Student: Which surface of the target does the binder cover?

Tutor: The target is a bacterial thioredoxin. The binder, a small helical protein, lies over the tryptophan, glycine and proline of its active-site motif and reaches the neighbouring loops. All structures and effects on binding here come from computed models rather than measurements.

Student: The target sequence is MTDPEKSSATIEVSDASFSTEVLSSNKPVLVDFWATWCGPCKMVAPVLEEIATERADSLTVAKLDVDANPETARNFQVVSIPTMILFKDGEPVKRIVGAKGKAALLRELSDAVPNLG

The starting binder is DEEETRLVLEWMRENIEELAKAIKNEPILRRFRSWHLSFAREVLEDEEDKREFEEQFEEIYEKVKELIRRR

Predicted structure:
């Protein structure tokens, strides 16, 4: 068992937990759809950690491995990665495709998540 | 964009064996291919840049596929 003392600001979600952790969340949730074979996903990951840390009061950032959790990716029509979908009140309200820098991501999210930057 | 896609190709070239390990089966191998082609179409605007990415990716894909199928 790996010791989780070094914690990430993002949470892992699955097909099984998605309804509870994302759709039922009382905060907006930005879901990062990724896979281990996806180079650009690795490039966006540190940006998402920064946002998750800096904006924890306004936003939850979740990561979903599409190889382990294909049902959710299919349900939301994710056909390329990285794809990030912002969920608010159980509804997908923004879709962001491709690796983006921090300022670009915050700008994309700002109309749906107040006080982001 | 062009820098993003160039870095993606570079990363894949440096990690061929890791990619082969991460791609557990033939359905995932097909997804690896189709989703990178879709990625290029989504993030690149110039048709010539899309074609260049696709050609370089296909070269990488064949190497990954060979490693997976040899196992």
């Amino acid at each position: 068992m790996t010791d989780p003392e070094k914690s990430s600001a993002t949470i892992e979600v699955s097909d099984a937990s998605f309804s509870t952790e994302v759709l039922s969340s009382n905060k907006p949730v930005l879901v990062d759809f990724w896979a281990t074979w996806c180079g650009p996903c690795k490039m966006v990951a540190p940006v998402l950690e920064e946002i998750a840390t800096e904006r924890a009061d306004s936003l939850t950032v979740a990561k979903l491995d599409v190889d382990a959790n294909p049902e959710t990716a299919r349900n939301f029509q994710v056909v390329s990665i990285p794809t990030m979908i912002l969920f608010k009140d159980g509804e997908p309200v923004k879709r962001i495709v491709g690796a983006k820098g921090k300022a670009a991501l915050l700008r994309e999210l700002s109309d749906a998540v107040p006080n982001l930057g | 964009d062009e820098e993003e896609t160039r870095l993606v190709l570079e990363w894949m070239r440096e990690n061929i064996e890791e990619l082969a390990k991460a791609i557990k089966n033939e359905p995932i191998l097909r997804r690896f291919r189709s989703w990178h082609l879709s990625f290029a179409r989504e993030v690149l605007e110039d048709e010539e840049d899309k074609r260049e990415f696709e050609e370089q990716f296909e070269e990488i894909y064949e190497k990954v596929k060979e490693l997976i199928r040899r196992r």

The first variant combines E4M, L19I and E42M. In the binder's first helix, E4 rests on target A99 and hydrogen-bonds to its backbone, while L19 contacts target W37. In the second helix, E42 meets target V97. How does it fare?

Tutor: It scores above the start and becomes the running best. M4 keeps the A99 contact without the hydrogen bond, I19 stays on W37, and M42 has no steady partner. Binder W11 gains target M43, while binder R31 loses a salt bridge to target D67. Shedding charge near nonpolar residues may help, but no single change can take the credit.

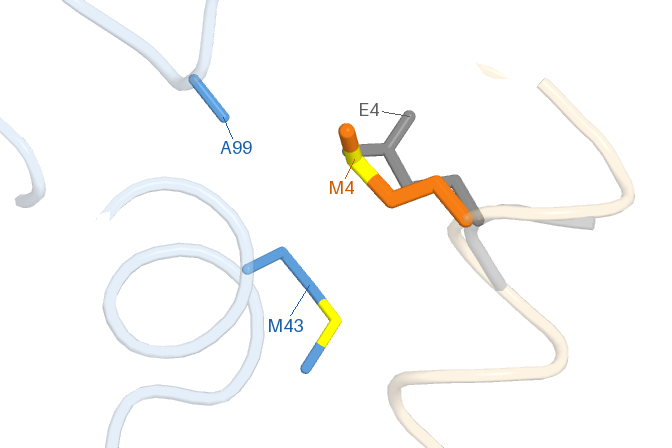
E4M near target M43 and A99, with the old binder laid onto the new pose, the old side chain gray, the new one orange and target residues blue. In every panel, a dashed line is a polar contact in that particular model; only those that persist from model to model count as bonds in the text.

Student: Next come V8F, I19V and R31Q. Binder V8 sits against target G39 and P40, I19 lies on W37, and R31 grazes W37.

Tutor: This scores far below the running best, with no reliable placement on the target. Phenylalanine may be too big for the spot against G39 and P40, though the other changes could also be responsible.

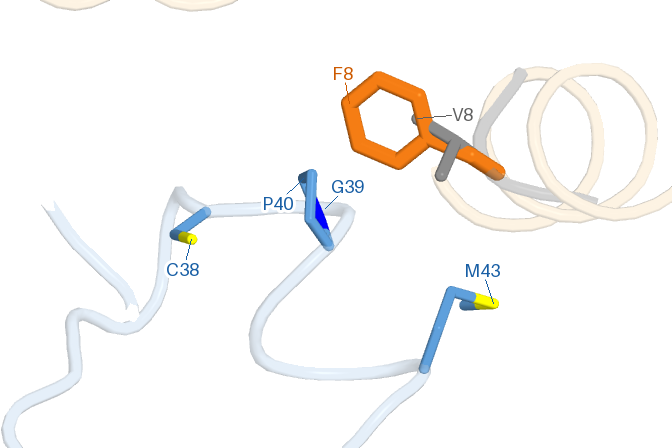
V8F laid onto the earlier design's pose, beside target C38, G39, P40 and M43.

Student: What about I28L, F32T and F39L in the second helix? I28 and F32 contact target W37, and F39 covers target P40.

Tutor: The variant scores far below the running best, and its position on the target is uncertain. Aromatic rings pack well against tryptophan and proline, so losing the phenylalanines is a plausible cause, although neither is changed alone.

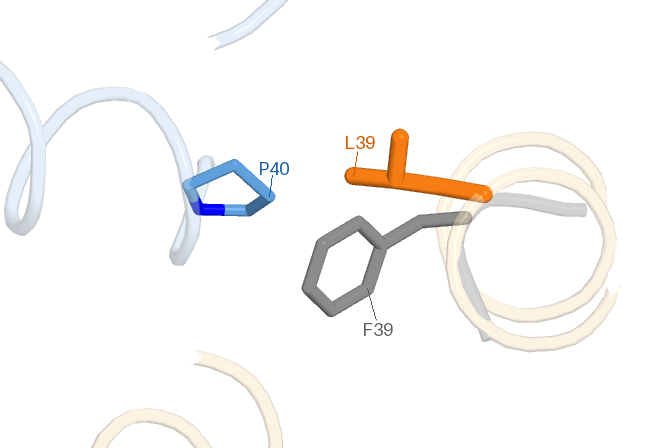
F39L laid onto the earlier design's pose, beside target P40.

Student: And I28Q by itself, where isoleucine leans on target W37?

Tutor: That scores below the running best. Q28 turns to target D67, touching it and forming a hydrogen bond. In this design, the polar contact apparently does not repay the lost packing on W37.

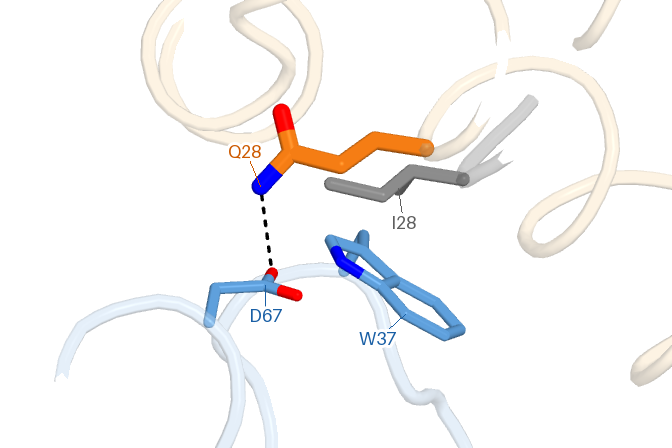
I28Q with target W37 and D67.

Student: Binder L7, in the first helix, only brushes target M43. What does L7R do?

Tutor: It scores level with the running best, so leucine stays. R7 lies against M43, as arginine's long hydrocarbon stem allows, but the closer contact brings no evident benefit.

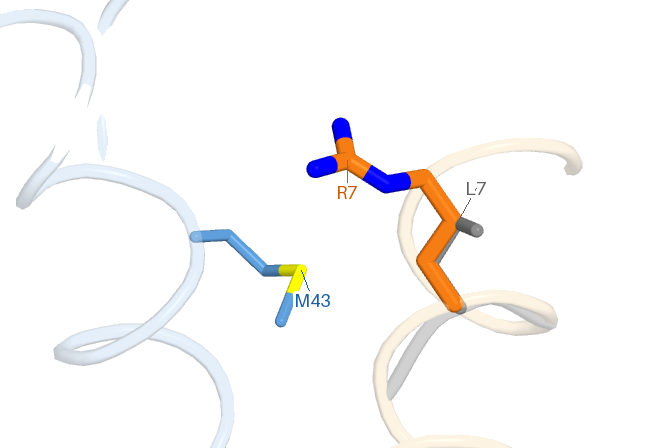
L7R with target M43.

Student: Further along that helix, E18 has a glancing contact with target T36. How about E18Q?

Tutor: The score is about the same, and E18 remains. Q18 settles against T36. The two side chains are similar in shape, and the charge seems to matter little here.

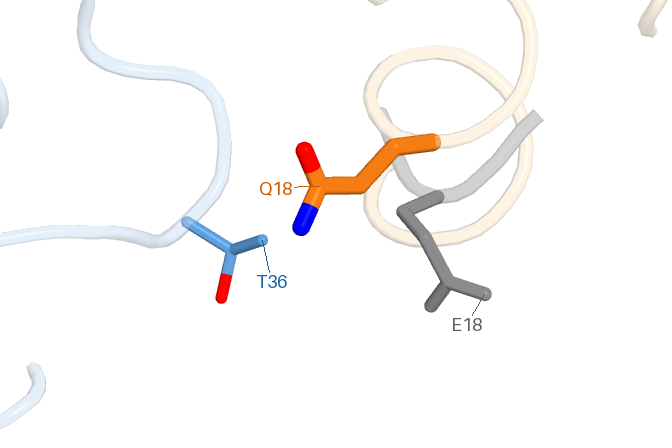
E18Q with target T36.

Student: Then there is W35D in the second helix. In the running best, binder W35 rests on target I81.

Tutor: It scores far above the running best and takes its place. D35 contacts target W37 and S80 and hydrogen-bonds to the backbone of I81. A short carboxylate is well suited to accepting a bond from an exposed backbone NH, and removing the bulky ring may let the helix sit more comfortably.

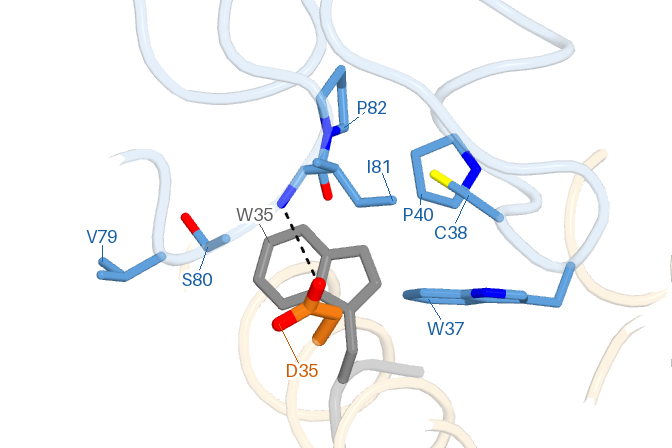
W35D among target W37, C38, P40, V79, S80, I81 and P82.

Student: Suppose that aspartate, with its contacts to W37, S80 and the I81 backbone, becomes tyrosine: D35Y.

Tutor: That scores far below the running best. Y35 touches target W37, C38, P40 and I81 and also bonds to the I81 backbone, but binder I19 loses W37. A hydrogen bond alone is therefore not enough. Both large aromatics do poorly beside aspartate, suggesting that small size, perhaps together with charge, is what suits this site.

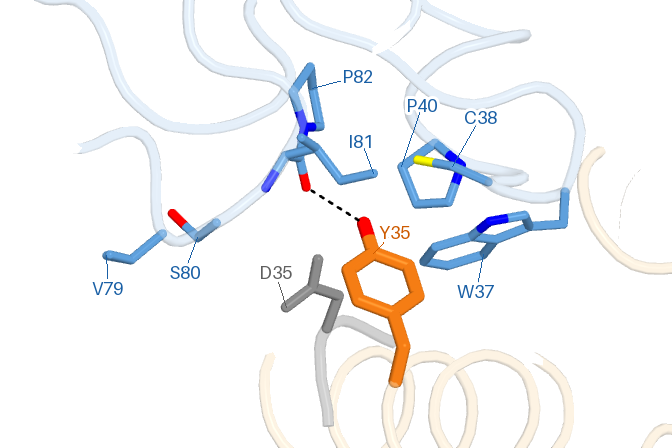
D35Y among target W37, C38, P40, V79, S80, I81 and P82.

Student: Binder A22, late in the first helix, sits against target T36. What happens with A22L?

Tutor: The variant scores far below the running best. L22 still meets T36, but binder I19 comes away from target W37. The larger side chain probably acts as a wedge, holding the helix off the surface.

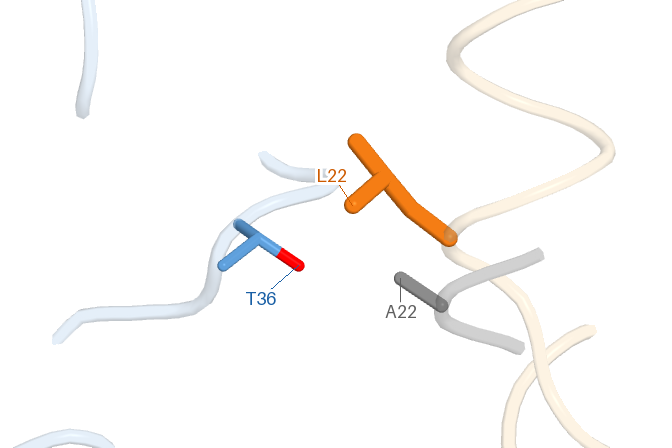
A22L with target T36.

Student: Now take I23F, R31F and H36D together. Binder I23, in a loop, and R31 both contact target W37. H36 lies against W37, C38 and P40 and hydrogen-bonds to the G39 backbone.

Tutor: Together they score far below the running best, and no dependable pose emerges. The new rings might crowd W37, or aspartate might fail to replace the histidine's packing and bonding. This variant cannot separate those explanations.

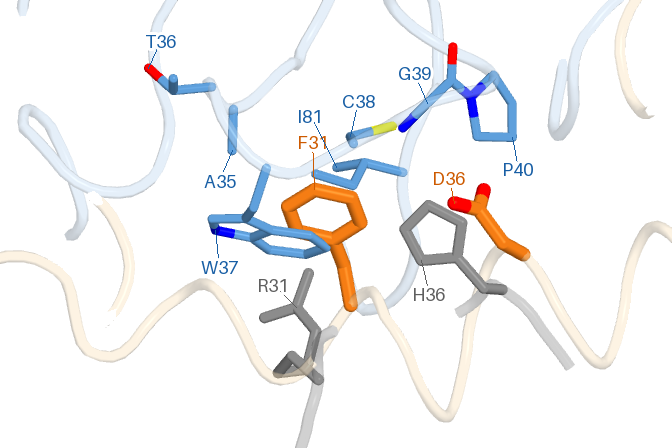
R31F and H36D laid onto the earlier design's pose, near target A35, T36, W37, C38, G39, P40 and I81.

Student: How about M4Y, W11Y and M42I? Binder M4 contacts target M43 and A99, W11 spans W37, G39, K42 and M43, and binder M42 skims V97 and G98.

Tutor: This set scores far below the running best. Y4 keeps the same partners, and I42 has no consistent contact. Y11 retains G39, K42 and M43 and bonds to the T36 backbone, but no longer reaches W37. Losing tryptophan's broad face could be the cost, though the other changes may contribute.

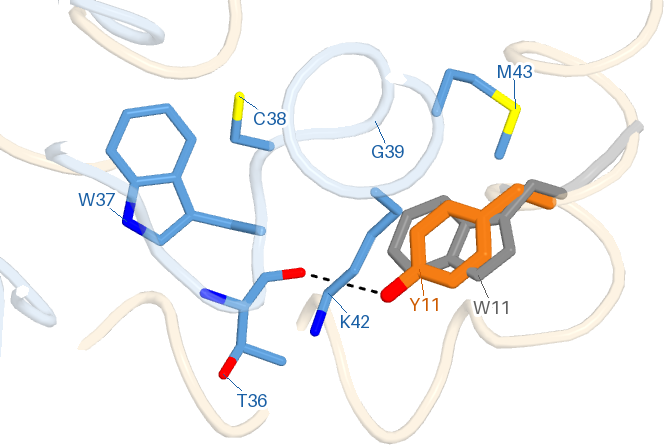
W11Y with target T36, W37, C38, G39, K42 and M43.

Student: Binder M12, in the first helix, has no steady contact with the target. What does M12L give?

Tutor: It scores above the running best and is carried forward. L12 only grazes target W37 and G39, which hardly explains the gain. Leucine is less flexible than methionine and may steady the binder's packing just behind the interface.

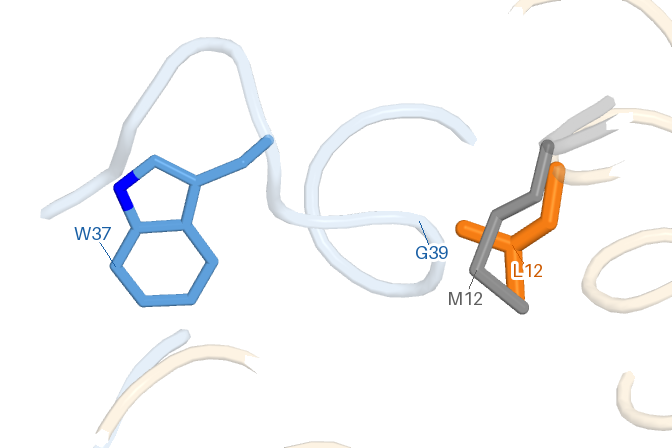
M12L near target W37 and G39.

Student: And P27E, early in the second helix, where proline has no regular partner on the target?

Tutor: It scores level with the running best and is not kept. E27 finds no partner either. Both residues commonly fit near the start of a helix, which may explain the tolerance.

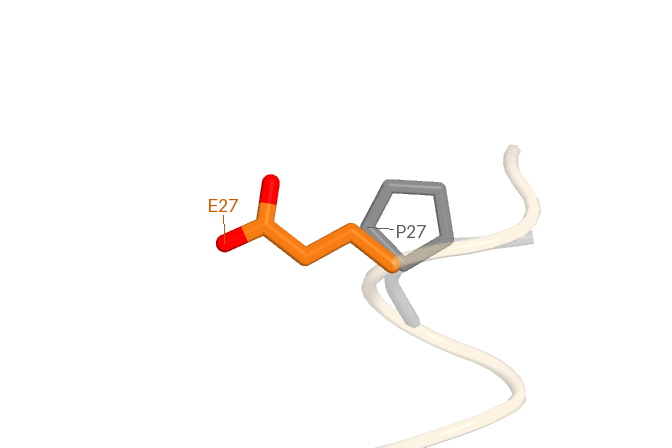
P27E, with no target residue close enough to be drawn.

Student: E54K reverses a charge in the third helix, at a position with no lasting target contact.

Tutor: The score is essentially unchanged, so E54 stays. K54 also remains clear of the target, presumably too distant for its charge to matter.

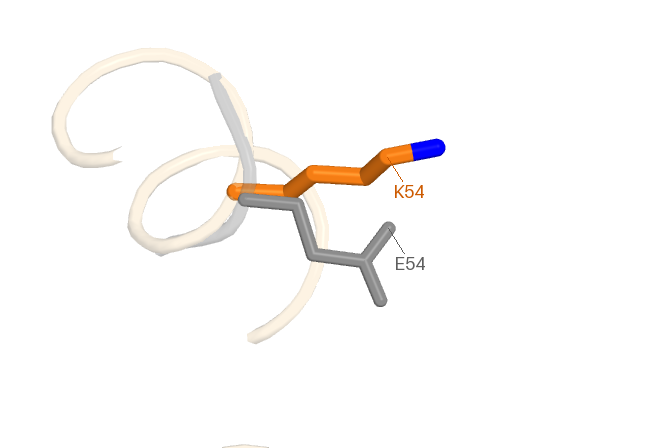
E54K, with no target residue near enough to show.

Student: Binder R31 lies along target W37 in the running best. What follows from R31G?

Tutor: It scores below the running best. G31 hardly reaches W37. Glycine removes the side chain that covered the ring and also tends to loosen helices, so either effect could account for the drop.

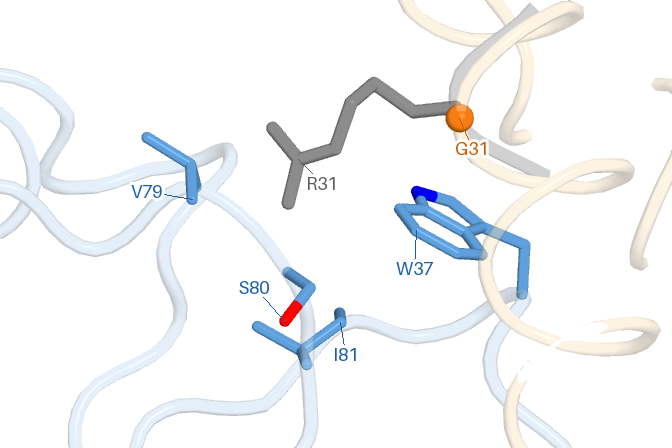
R31G near target W37, V79, S80 and I81.

Student: What about I28Q now that the binder carries D35 and L12? I28 still rests on target W37.

Tutor: This time it scores level with the running best, and isoleucine is retained. Q28 again hydrogen-bonds to target D67. Perhaps the revised interface depends less on I28, so the same exchange of packing for a polar bond now comes out even.

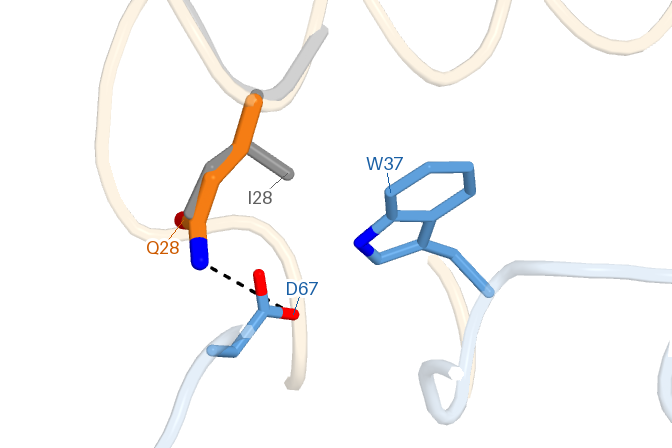
I28Q with target W37 and D67.

Student: And L7R in this background, with L7 still just brushing target M43?

Tutor: Once more it scores about the same and is left out. R7 lies against M43 as before. This edge of the interface seems to accept either side chain.

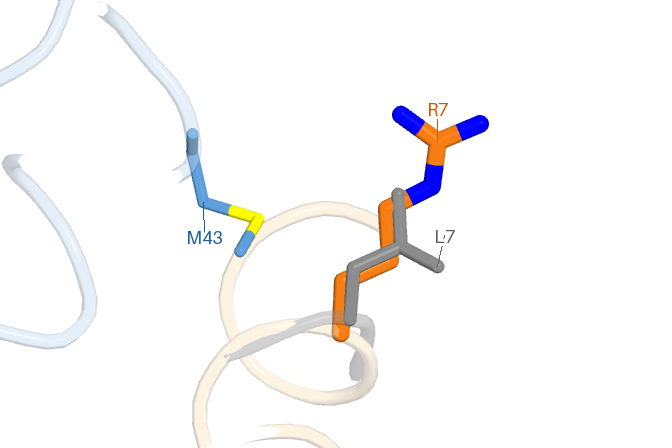
L7R beside target M43.

Student: Consider H36F alone. The binder's histidine contacts target W37, C38 and P40 and bonds to the backbone of G39.

Tutor: It scores far below the running best, leaving the binder without a trustworthy placement. Phenylalanine keeps a flat ring, but it is larger and lacks histidine's hydrogen-bonding nitrogens. The site probably needs both the compact ring and its polarity, which would also fit the earlier variant containing H36D.

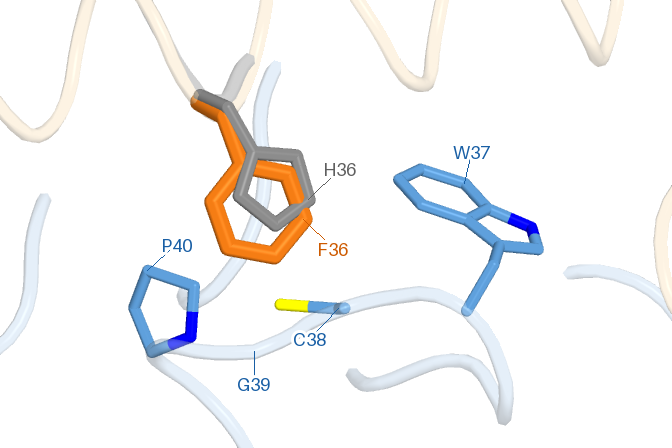
H36F laid onto the earlier design's pose, beside target W37, C38, G39 and P40.

Student: What does I28F do to the position where isoleucine meets target W37?

Tutor: The variant scores far below the running best. F28 lies against target D67 instead of W37. Glutamine also turns toward D67 but can hydrogen-bond to it, whereas phenylalanine seems to give up the tryptophan for a poorly matched charged neighbour.

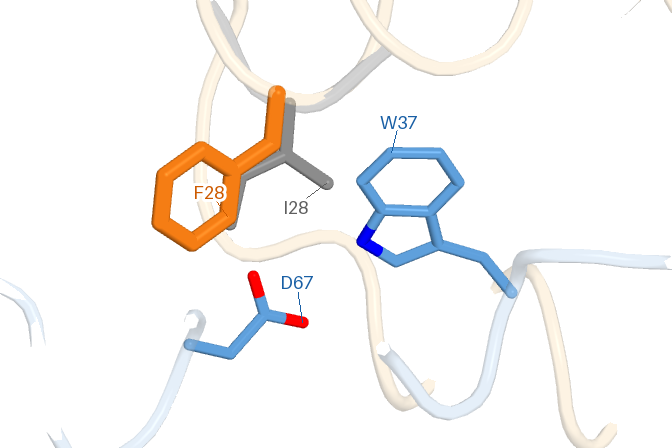
I28F with target W37 and D67.

Student: Which design is best overall?

Tutor: The one carrying E4M, M12L, L19I, W35D and E42M. It scores far above the start, and its interface is predicted with confidence. Its sequence is DEEMTRLVLEWLRENIEEIAKAIKNEPILRRFRSDHLSFARMVLEDEEDKREFEEQFEEIYEKVKELIRRR

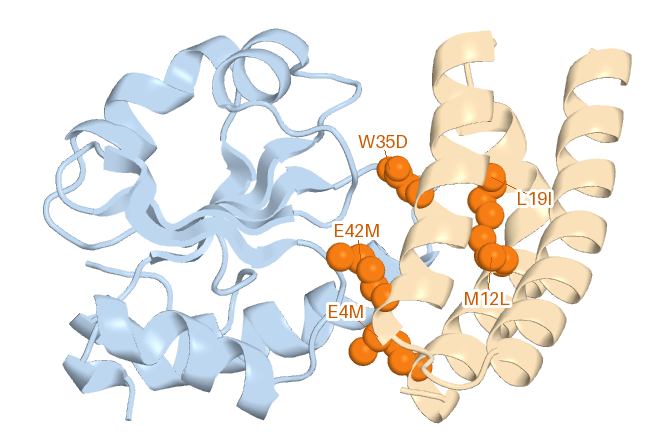
The whole final complex, with the target pale blue, the binder pale orange and the side chains that differ from the start as orange spheres.

Student: So what does this target want from a binder?

Tutor: The predictions favor a close fit around target W37, supplied by binder I19, I23, I28, R31 and F32, mostly through nonpolar packing. Beside these they favor compact polar side chains that bond to the target's backbone: D35 to I81, and H36 to G39. Those choices have the clearest support from single changes.

In the best model, binder V8, W11 and F39 cover the stretch from target G39 to M43, while binder M4 and M42 reach the region from V97 to A99. Their individual importance is less certain because they change only in groups. Leucine is favored over methionine at binder position 12, and positions 7, 18, 27 and 54 tolerate the substitutions tried.

The predictions argue against large aromatics at binder position 35, phenylalanine at 28 or 36, glycine at 31, and added bulk at 22, where alanine fits against target T36. They favor side chains sized to keep W37 covered and the backbone hydrogen bonds within reach.